# A nanobody against a Mycoplasma mobile phosphoesterase

A glutamate on a helix sat in the middle of the modelled binding site, flanked by an acidic loop and by strands bearing phenylalanines. The target was a predicted phosphoesterase from [Mycoplasma] mobile, possibly a single domain of it, and the binder was a 112-residue nanobody. All structures and binding outcomes here were computed, not measured.

Target sequence: MFHYFHKYLKLFSIIKIMETKKILIVARTYSNRKLLEEIIKKESPNFLIHAGNHEEEIGYMEKYFNQFVNGENDNFDTDLSKIFNVFNFSFHLESNLNLIKITRSNIEKYTSDLAIKSGSKFFIFSNSDEPSVKNEGTIFILNPGSIVKSVWNKFIGSYILVFINGESISVFLKNI

Starting nanobody: EVQLVESGGGLVQAGGSLRLSCVASGIIASNNRLAWYRQPPGNERDWVATIEGSRTVYADSVKGRFTVSRDNAKNTLYLQMNSLEPEDTATYYCWDKNRGIWGQGTLVTVSS

Here is the predicted structure of the unmutated complex.
């Protein structure tokens, strides 16, 4: 009797873990396929988002990413702003091409205002190699930074993981 | 949960045609990104075509030979494959890129 009860508890734990969904958010990959593919293999995500500056052909982007936007130097046509649902939450993905005219001193306020106006649970953008994770009330504002270490800037490489289990959300900024 | 089921695969001679279908068990929003992928025997899964609303995009290897389309009333995605070549032999999968769900696949074998 005790063996069967313990077995059921273990099965429920395994089932609960298997329902957790993992979203990988990257940007500014600059055609660094080896590094990107190592991150994808390491993290084994359920859903992949690219916030632009990939410098890849469309076939590569379609192979790996569920959702993406183009940024500067990306050479095909796509929507610059996308709103979509993933695992029962709304996401707003914004191309830096819509942000290119905003000064560095104003970008943080501009993106926060845009995220609030969007009303999506997650607002994702990439305007620089510097990452950030912010919470504005019930909205997550996510900038994954660049996966590439910059010689000119002190950023060591980063990406974002979002874990969703039902209505539970966890957001992690990861350094490479 | 929405499930995707592919059908229409089979054995066909080189130069022939096939039409694959992918039926969803529930409503697929018209703005969902839907795609066909294929996995040749012993190889990785490759992208074939994507449809998003009225926009279609194709891999270079299939441009001009394959056509992706959808029938929203039937919750069905189609792949019309013409001028088939032996290198088109693969298991073909449909993928709802917004939901992150795959079908079970349908085998296409093109004989020389």
């Amino acid at each position: 009797m005790f063996h069967y009860f313990h077995k059921y508890l273990k099965l429920f734990s395994i089932i609960k873990i298997m329902e957790t969904k993992k979203i990988l958010i990257v940007a500014r990959t600059y055609s660094n396929r080896k590094l990107l593919e190592e991150i994808i293999k390491k993290e084994s995500p359920n859903f992949l988002i690219h916030a632009g500056n990939h410098e890849e052909e469309i076939g590569y982007m379609e192979k790996y990413f569920n959702q993406f936007v183009n940024g500067e130097n990306d050479n095909f046509d796509t929507d610059l702003s996308k709103i979509f649902n993933v695992f029962n939450f709304s996401f707003h993905l914004e191309s830096n091409l819509n942000l290119i005219k905003i000064t560095r001193s104003n970008i943080e306020k501009y993106t926060s205002d845009l995220a609030i106006k969007s009303g999506s649970k997650f607002f994702i953008f990439s305007n620089s190699d510097e990452p950030s994770v912010k919470n504005e009330g019930t909205i997550f504002i996510l900038n994954p930074g660049s996966i590439v270490k910059s010689v000119w800037n002190k950023f060591i490489g980063s990406y974002i993981l979002v874990f969703i289990n039902g209505e539970s959300i966890s957001v992690f900024l990861k350094n490479i | 949960e929405v499930q995707l089921v592919e059908s229409g695969g089979g054995l066909v001679q080189a130069g022939g045609s096939l039409r694959l279908s992918c039926v969803a068990s529930g409503i697929i929003a018209s703005n969902n990104r839907l795609a066909w992928y294929r996995q040749p025997p012993g190889n990785e899964r490759d992208w074939v075509a994507t449809i998003e609303g009225s926009r279609t995009v194709y891999a270079d290897s299939v441009k001009g030979r394959f056509t992706v389309s959808r029938d929203n009333a039937k919750n069905t995605l189609y792949l019309q494959m013409n001028s088939l070549e032996p290198e088109d032999t693969a298991t073909y999968y449909c993928w709802d890129k917004n939901r992150g769900i795959w079908g079970q696949g349908t085998l296409v074998t093109v004989s020389s």

Residues were numbered sequentially along each chain, not by an antibody scheme. Each design was made from the current lead, initially the starting nanobody, and compared with it.

## The helix and the adjoining loop

R33F replaced the binder's CDR1 arginine, which formed a salt bridge with target Glu62, hydrogen-bonded to the Asn66 backbone and lay near the like-charged Lys82. With the current lead as the baseline, the mutation sharply lowered predicted affinity. No reliable bound arrangement emerged, probably because phenylalanine could supply neither the charge nor the hydrogen bond.

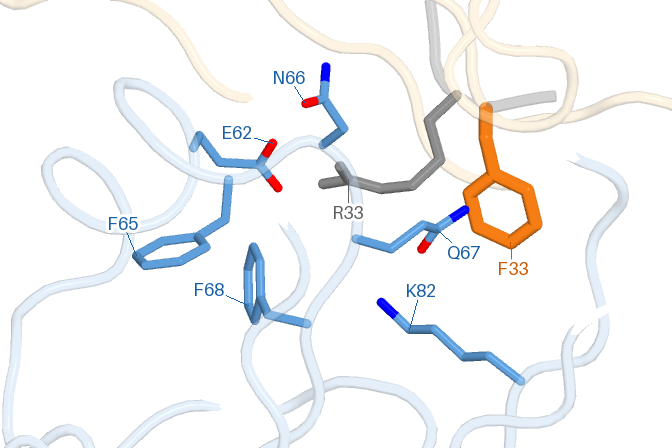
R33F near target Glu62, Asn66 and Lys82, with the old side chain gray, the new one orange and target residues blue. These views use one predicted model apiece and draw its polar contacts as dashes; the text goes by what most predictions agree on, which may be fewer bonds.

V57L lengthened a CDR2 side chain that rested against Ile58 on the target helix. The computed binding call was no change. Leucine still met Ile58, while binder Trp47 gained contact with that residue and binder Arg55 with target Thr78. Either aliphatic side chain seemed adequate for this hydrophobic spot, and valine stayed.

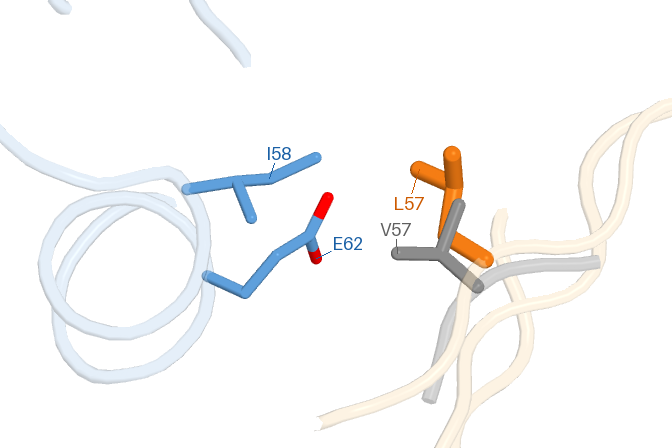
V57L beside target Ile58 and Glu62.

W95G removed a CDR3 ring that lay against target Asn66. In its presence, modelled binding appeared unaffected, and the mutation was not kept. Glycine made no lasting contact. Binder Glu44 lost its salt bridge to target Lys63, which binder Trp47 now touched, and binder Lys97 lost its backbone hydrogen bond to target Asn66. The ring apparently contributed little on balance.

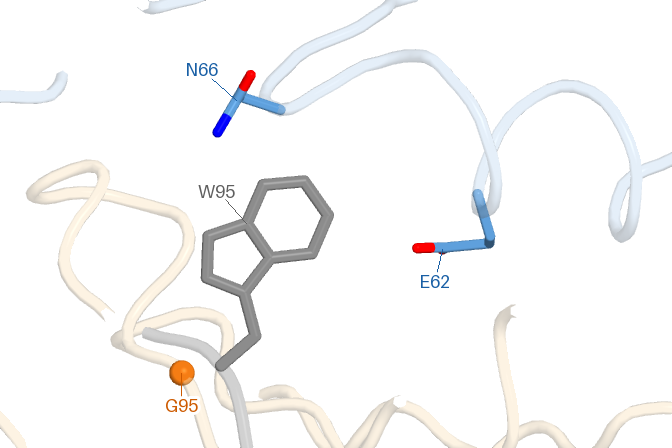
W95G with target Glu62 and Asn66.

K97I changed the CDR3 lysine that paired with the charge of target Glu62, hydrogen-bonded to the Glu62 and Phe65 backbones, and held Asn66 through packing and its own backbone. The design was flagged as probably far looser than the current lead. The complex could not be placed with confidence, plausibly because isoleucine lacked the ammonium group that had tied the acid and backbone carbonyls together.

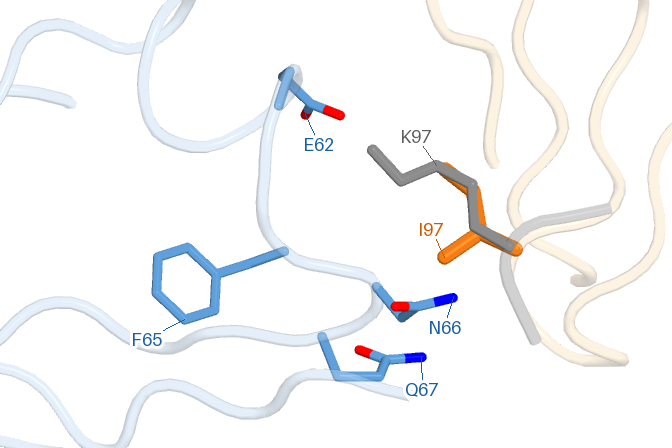
K97I laid onto the earlier design's pose, near target Glu62, Phe65 and Asn66.

T50R put arginine in place of a CDR2 threonine that touched and hydrogen-bonded to target Glu62. For this binder, it was predicted to hinder binding severely. No dependable pose resulted. Although its charge complemented the glutamate, arginine may have been too bulky and too positive beside binder Arg33 and Lys97.

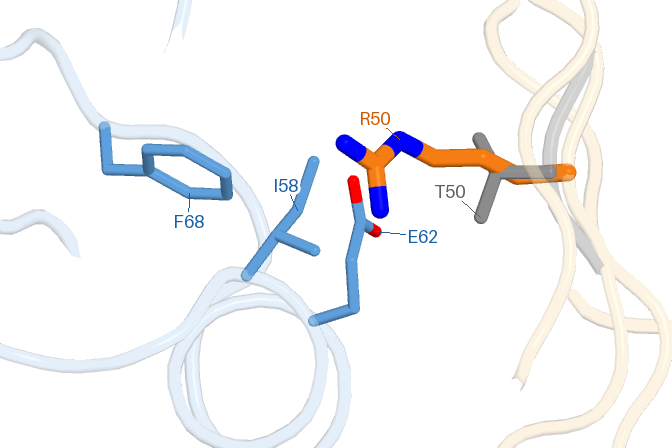
T50R overlaid on the earlier design's pose, with target Ile58, Glu62 and Phe68.

R33S and V57I came together, altering the binder arginine that engaged target Glu62 and Asn66 and the valine on target Ile58. Against the current lead, the pair greatly lowered predicted affinity and left the binding geometry uncertain. Loss of the arginine was the likelier cause, given R33F and V57L, but neither mutation was tested alone.

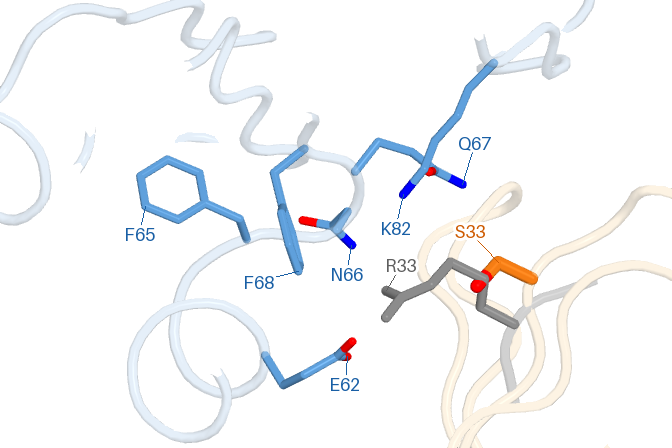
R33S among target Glu62, Asn66 and Lys82.

## Between the helix and the strands

R33I and N98Q changed that same binder arginine and a CDR3 asparagine that hydrogen-bonded to Gln67 on a target strand. The computed binding call was a large loss. No convincing complex formed. The result again fitted a need for Arg33, although the glutamine's share could not be separated.

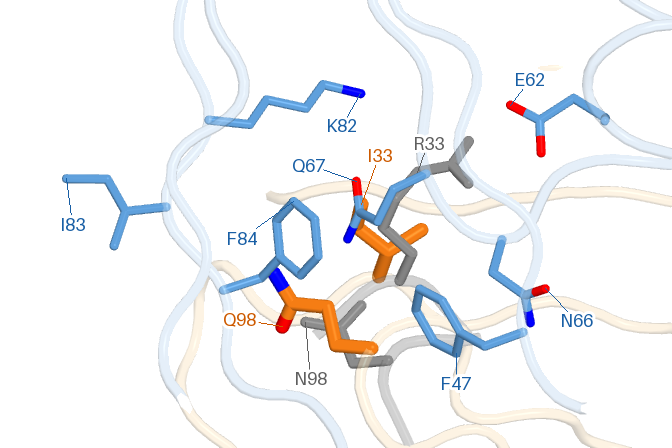
N98Q and R33I with target Phe47, Glu62, Gln67 and Phe84.

K97R kept a positive charge where the binder's lysine met target Glu62, Phe65 and Asn66. In its presence, modelled binding appeared greatly diminished, with no trustworthy pose. Charge alone seemed insufficient, since the broad guanidinium group may not have fitted where lysine's compact tip did.

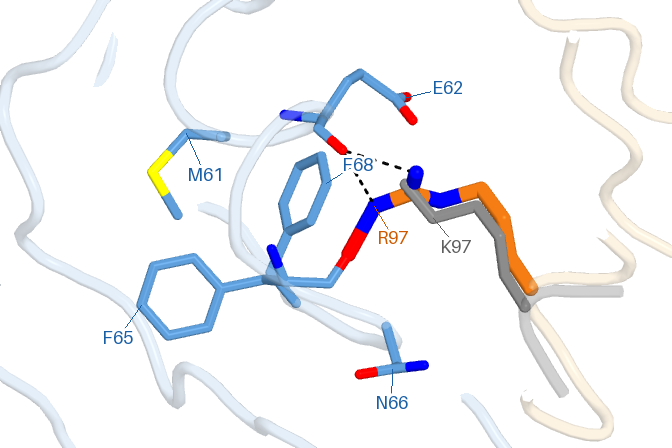
K97R near target Glu62, Phe65 and Asn66.

N98M exchanged the binder asparagine bonded to target Gln67 for a flexible, nonpolar side chain. It was flagged as probably tighter than the current lead and was carried forward. Met98 settled against target Phe47 and Phe84, while binder Trp47 and Arg55 picked up target Ile58 and Thr78, respectively. Those secondary contacts had also appeared with V57L without benefit, so covering the aromatic patch was the likelier source of the gain.

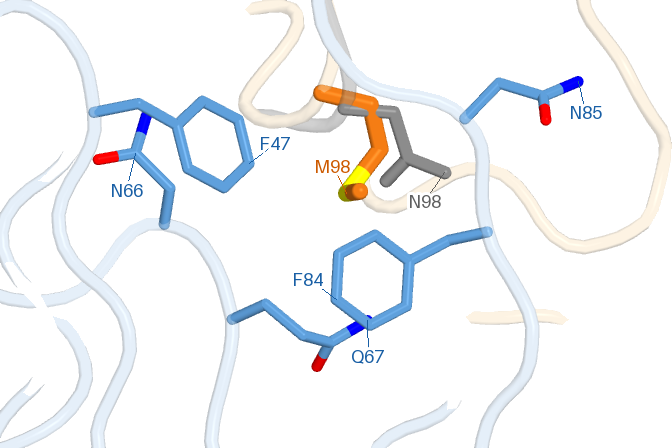
N98M beside target Phe47, Gln67 and Phe84.

T50N offered an amide in place of the binder hydroxyl that bonded to target Glu62. For this binder, the mutation was expected to hinder binding badly. Its placement on the target became unreliable. Together with T50R, this suggested that threonine's size and hydrogen-bond geometry mattered more than polarity alone.

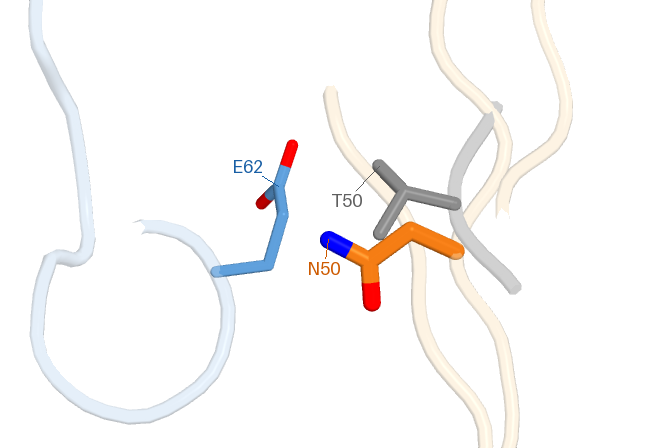
T50N next to target Glu62.

K97R was tried again, now alongside Met98, replacing the binder lysine that held target Glu62, Phe65 and Asn66. Relative to the current lead, it steeply lowered computed affinity. Once more no well-defined complex appeared, so the neighbouring hydrophobic contact apparently could not compensate for the lysine.

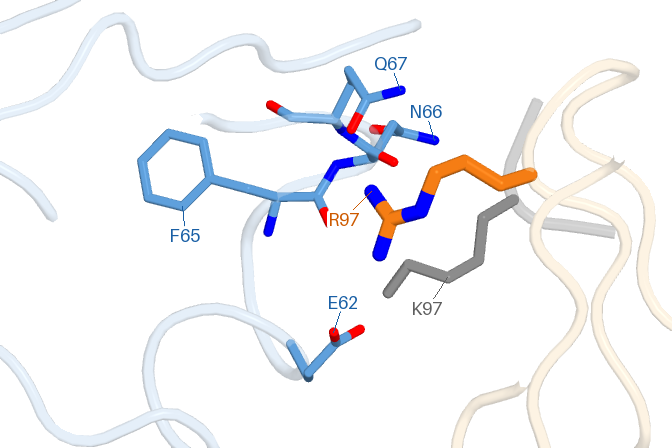
K97R superimposed on the earlier design's pose, with target Glu62, Phe65, Asn66 and Gln67.

## The acidic loop and the edges of the site

R55K altered a CDR2 arginine that, in the current lead, formed salt bridges with target Asp77 and Asp79 and leaned on Thr78. The predicted binding call was no change, and arginine stayed. Lysine preserved the salt bridges and lay against Asp79 instead. This loop seemed to accept either form of positive charge.

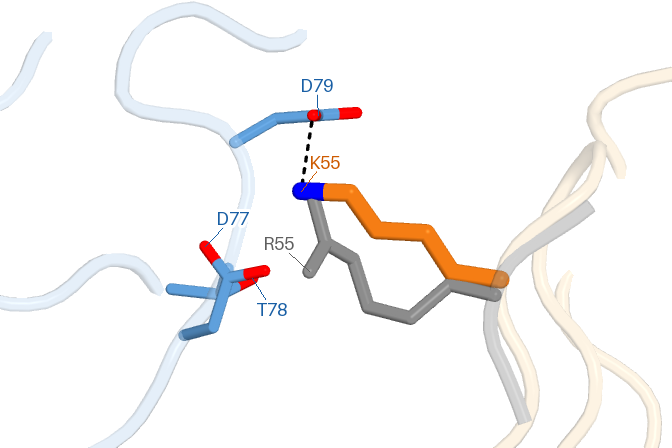
R55K facing target Asp77, Thr78 and Asp79.

V57R introduced a long, charged side chain where the binder's valine touched target Ile58. In its presence, computed binding appeared unaffected, so it was set aside. Arginine kept that contact, added a salt bridge to target Glu62, and hydrogen-bonded to Thr78 and the Asp77 backbone. The cost of desolvating and ordering it may have cancelled these additions.

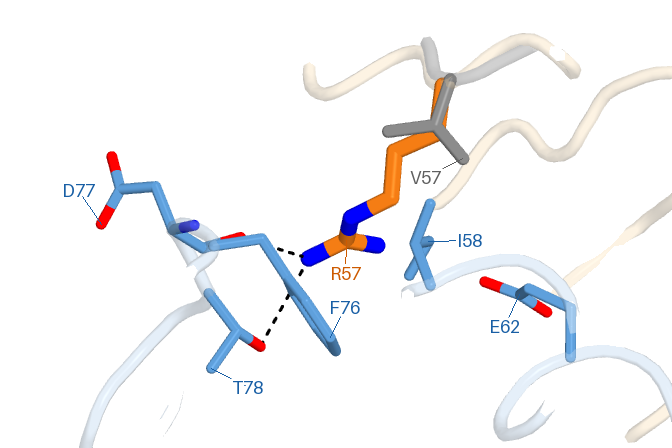
V57R with target Ile58, Glu62, Asp77 and Thr78.

V57Y and G100N changed the binder valine on target Ile58 and a CDR3 glycine with no consistent target contact. The pair was flagged as probably tighter, and this design became the current lead. Tyr57 lay across target Ile58 and Thr78 and hydrogen-bonded to the Asp77 backbone. Binder Asn100 bonded to the backbone of target Asn46, and binder Arg55 gained packing against target Asp79. Either mutation, or both, could have helped by securing an edge of the interface.

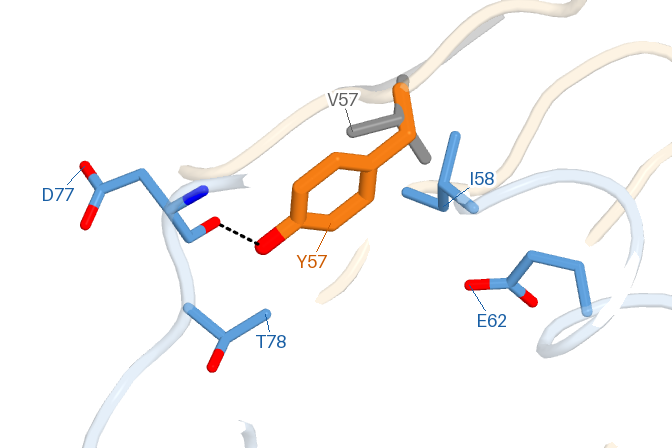
V57Y near target Ile58, Asp77 and Thr78.

## Around target Asn66 and Ile58

K97N shortened and neutralized the binder lysine that engaged target Glu62, Phe65 and Asn66. For this binder, it was predicted to hinder binding greatly. Asparagine still touched and hydrogen-bonded to Asn66, but the salt bridge and the bonds to the Glu62 and Phe65 backbones were gone. Those interactions were probably what made lysine so hard to replace.

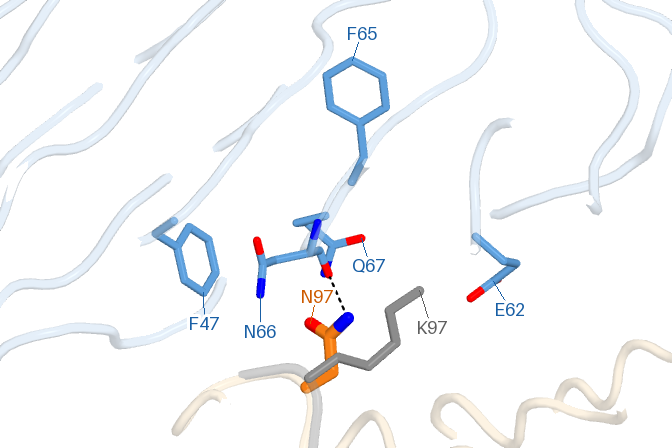
K97N among target Glu62, Phe65 and Asn66.

W95K replaced the binder tryptophan, which by then only grazed target Glu62 and Asn66. With the current lead as the baseline, it raised predicted affinity and was kept. Lys95 merely brushed Asn66, so the contacts did not explain the gain. Because glycine had been neutral in an earlier background, a longer-range effect of the added charge seemed more plausible than removal of the ring alone.

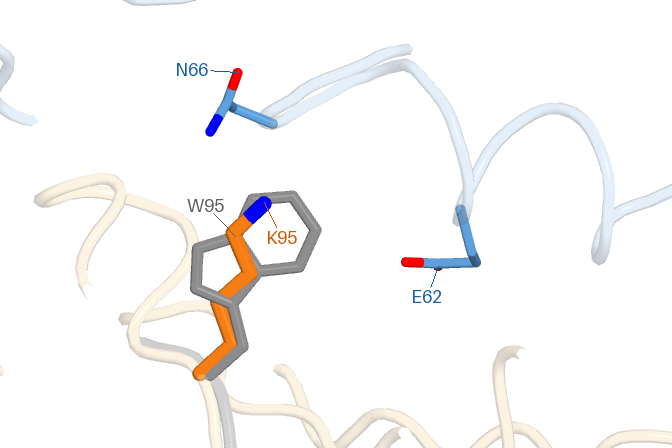
W95K beside target Glu62 and Asn66.

Y57N shrank the binder tyrosine that rested on target Ile58 and now hydrogen-bonded to Thr78 as well as the Asp77 backbone. The modelled binding call was no change, and tyrosine stayed. Asparagine retained the Ile58 contact and the Asp77 bond. Binder Arg33 gained a hydrogen bond to target Gln67, and binder Arg55 shifted its packing from target Asp79 to Asp77. The aromatic ring therefore seemed dispensable.

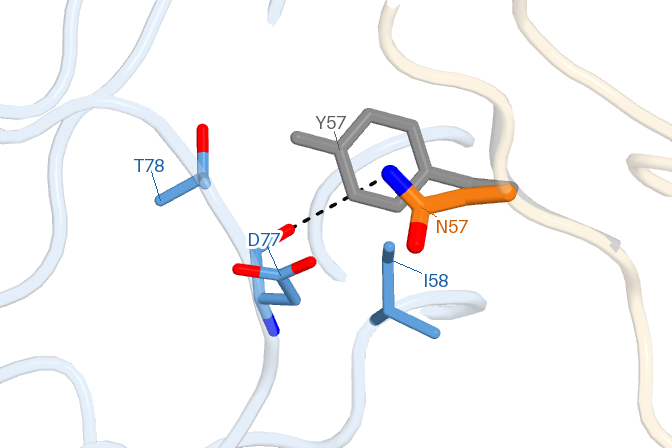
Y57N with target Ile58, Asp77 and Thr78.

## The whole interface

The best design carried V57Y, W95K, N98M and G100N. It was predicted to bind far better than the starting nanobody, with a confidently modelled interface.

Final nanobody: EVQLVESGGGLVQAGGSLRLSCVASGIIASNNRLAWYRQPPGNERDWVATIEGSRTYYADSVKGRFTVSRDNAKNTLYLQMNSLEPEDTATYYCKDKMRNIWGQGTLVTVSS

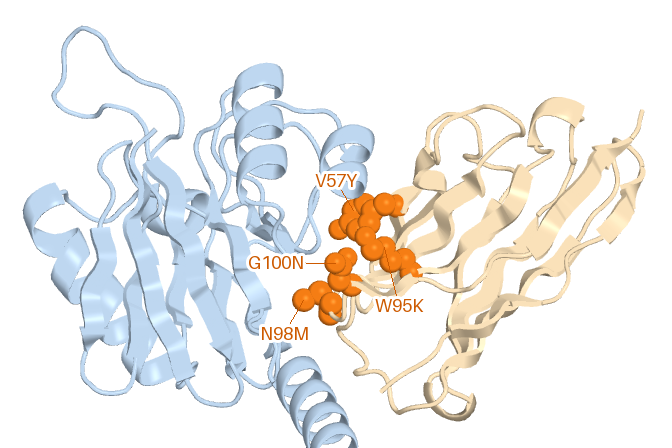
The final complex, with the target pale blue, the binder pale orange and side chains that differ from the start as orange spheres.

The predictions favored a precise polar core around target Glu62, made of binder Arg33, Thr50 and Lys97. Beyond it, they favored a flexible hydrophobic side chain at binder position 98, where methionine covered target Phe47 and Phe84, and lysine at position 95, for reasons that remained unclear. Binder Tyr57 and Asn100, each reaching the backbone of a target loop, were favored as a pair.

Binder position 57 tolerated varied side chains, all of which kept contact with target Ile58, and position 55 accepted arginine or lysine opposite target Asp77 and Asp79. Extra contacts did not always improve predicted binding. The thing to avoid was disturbing the core: every design that changed binder position 33, 50 or 97 was predicted to bind far worse, even when the replacement preserved charge or polarity.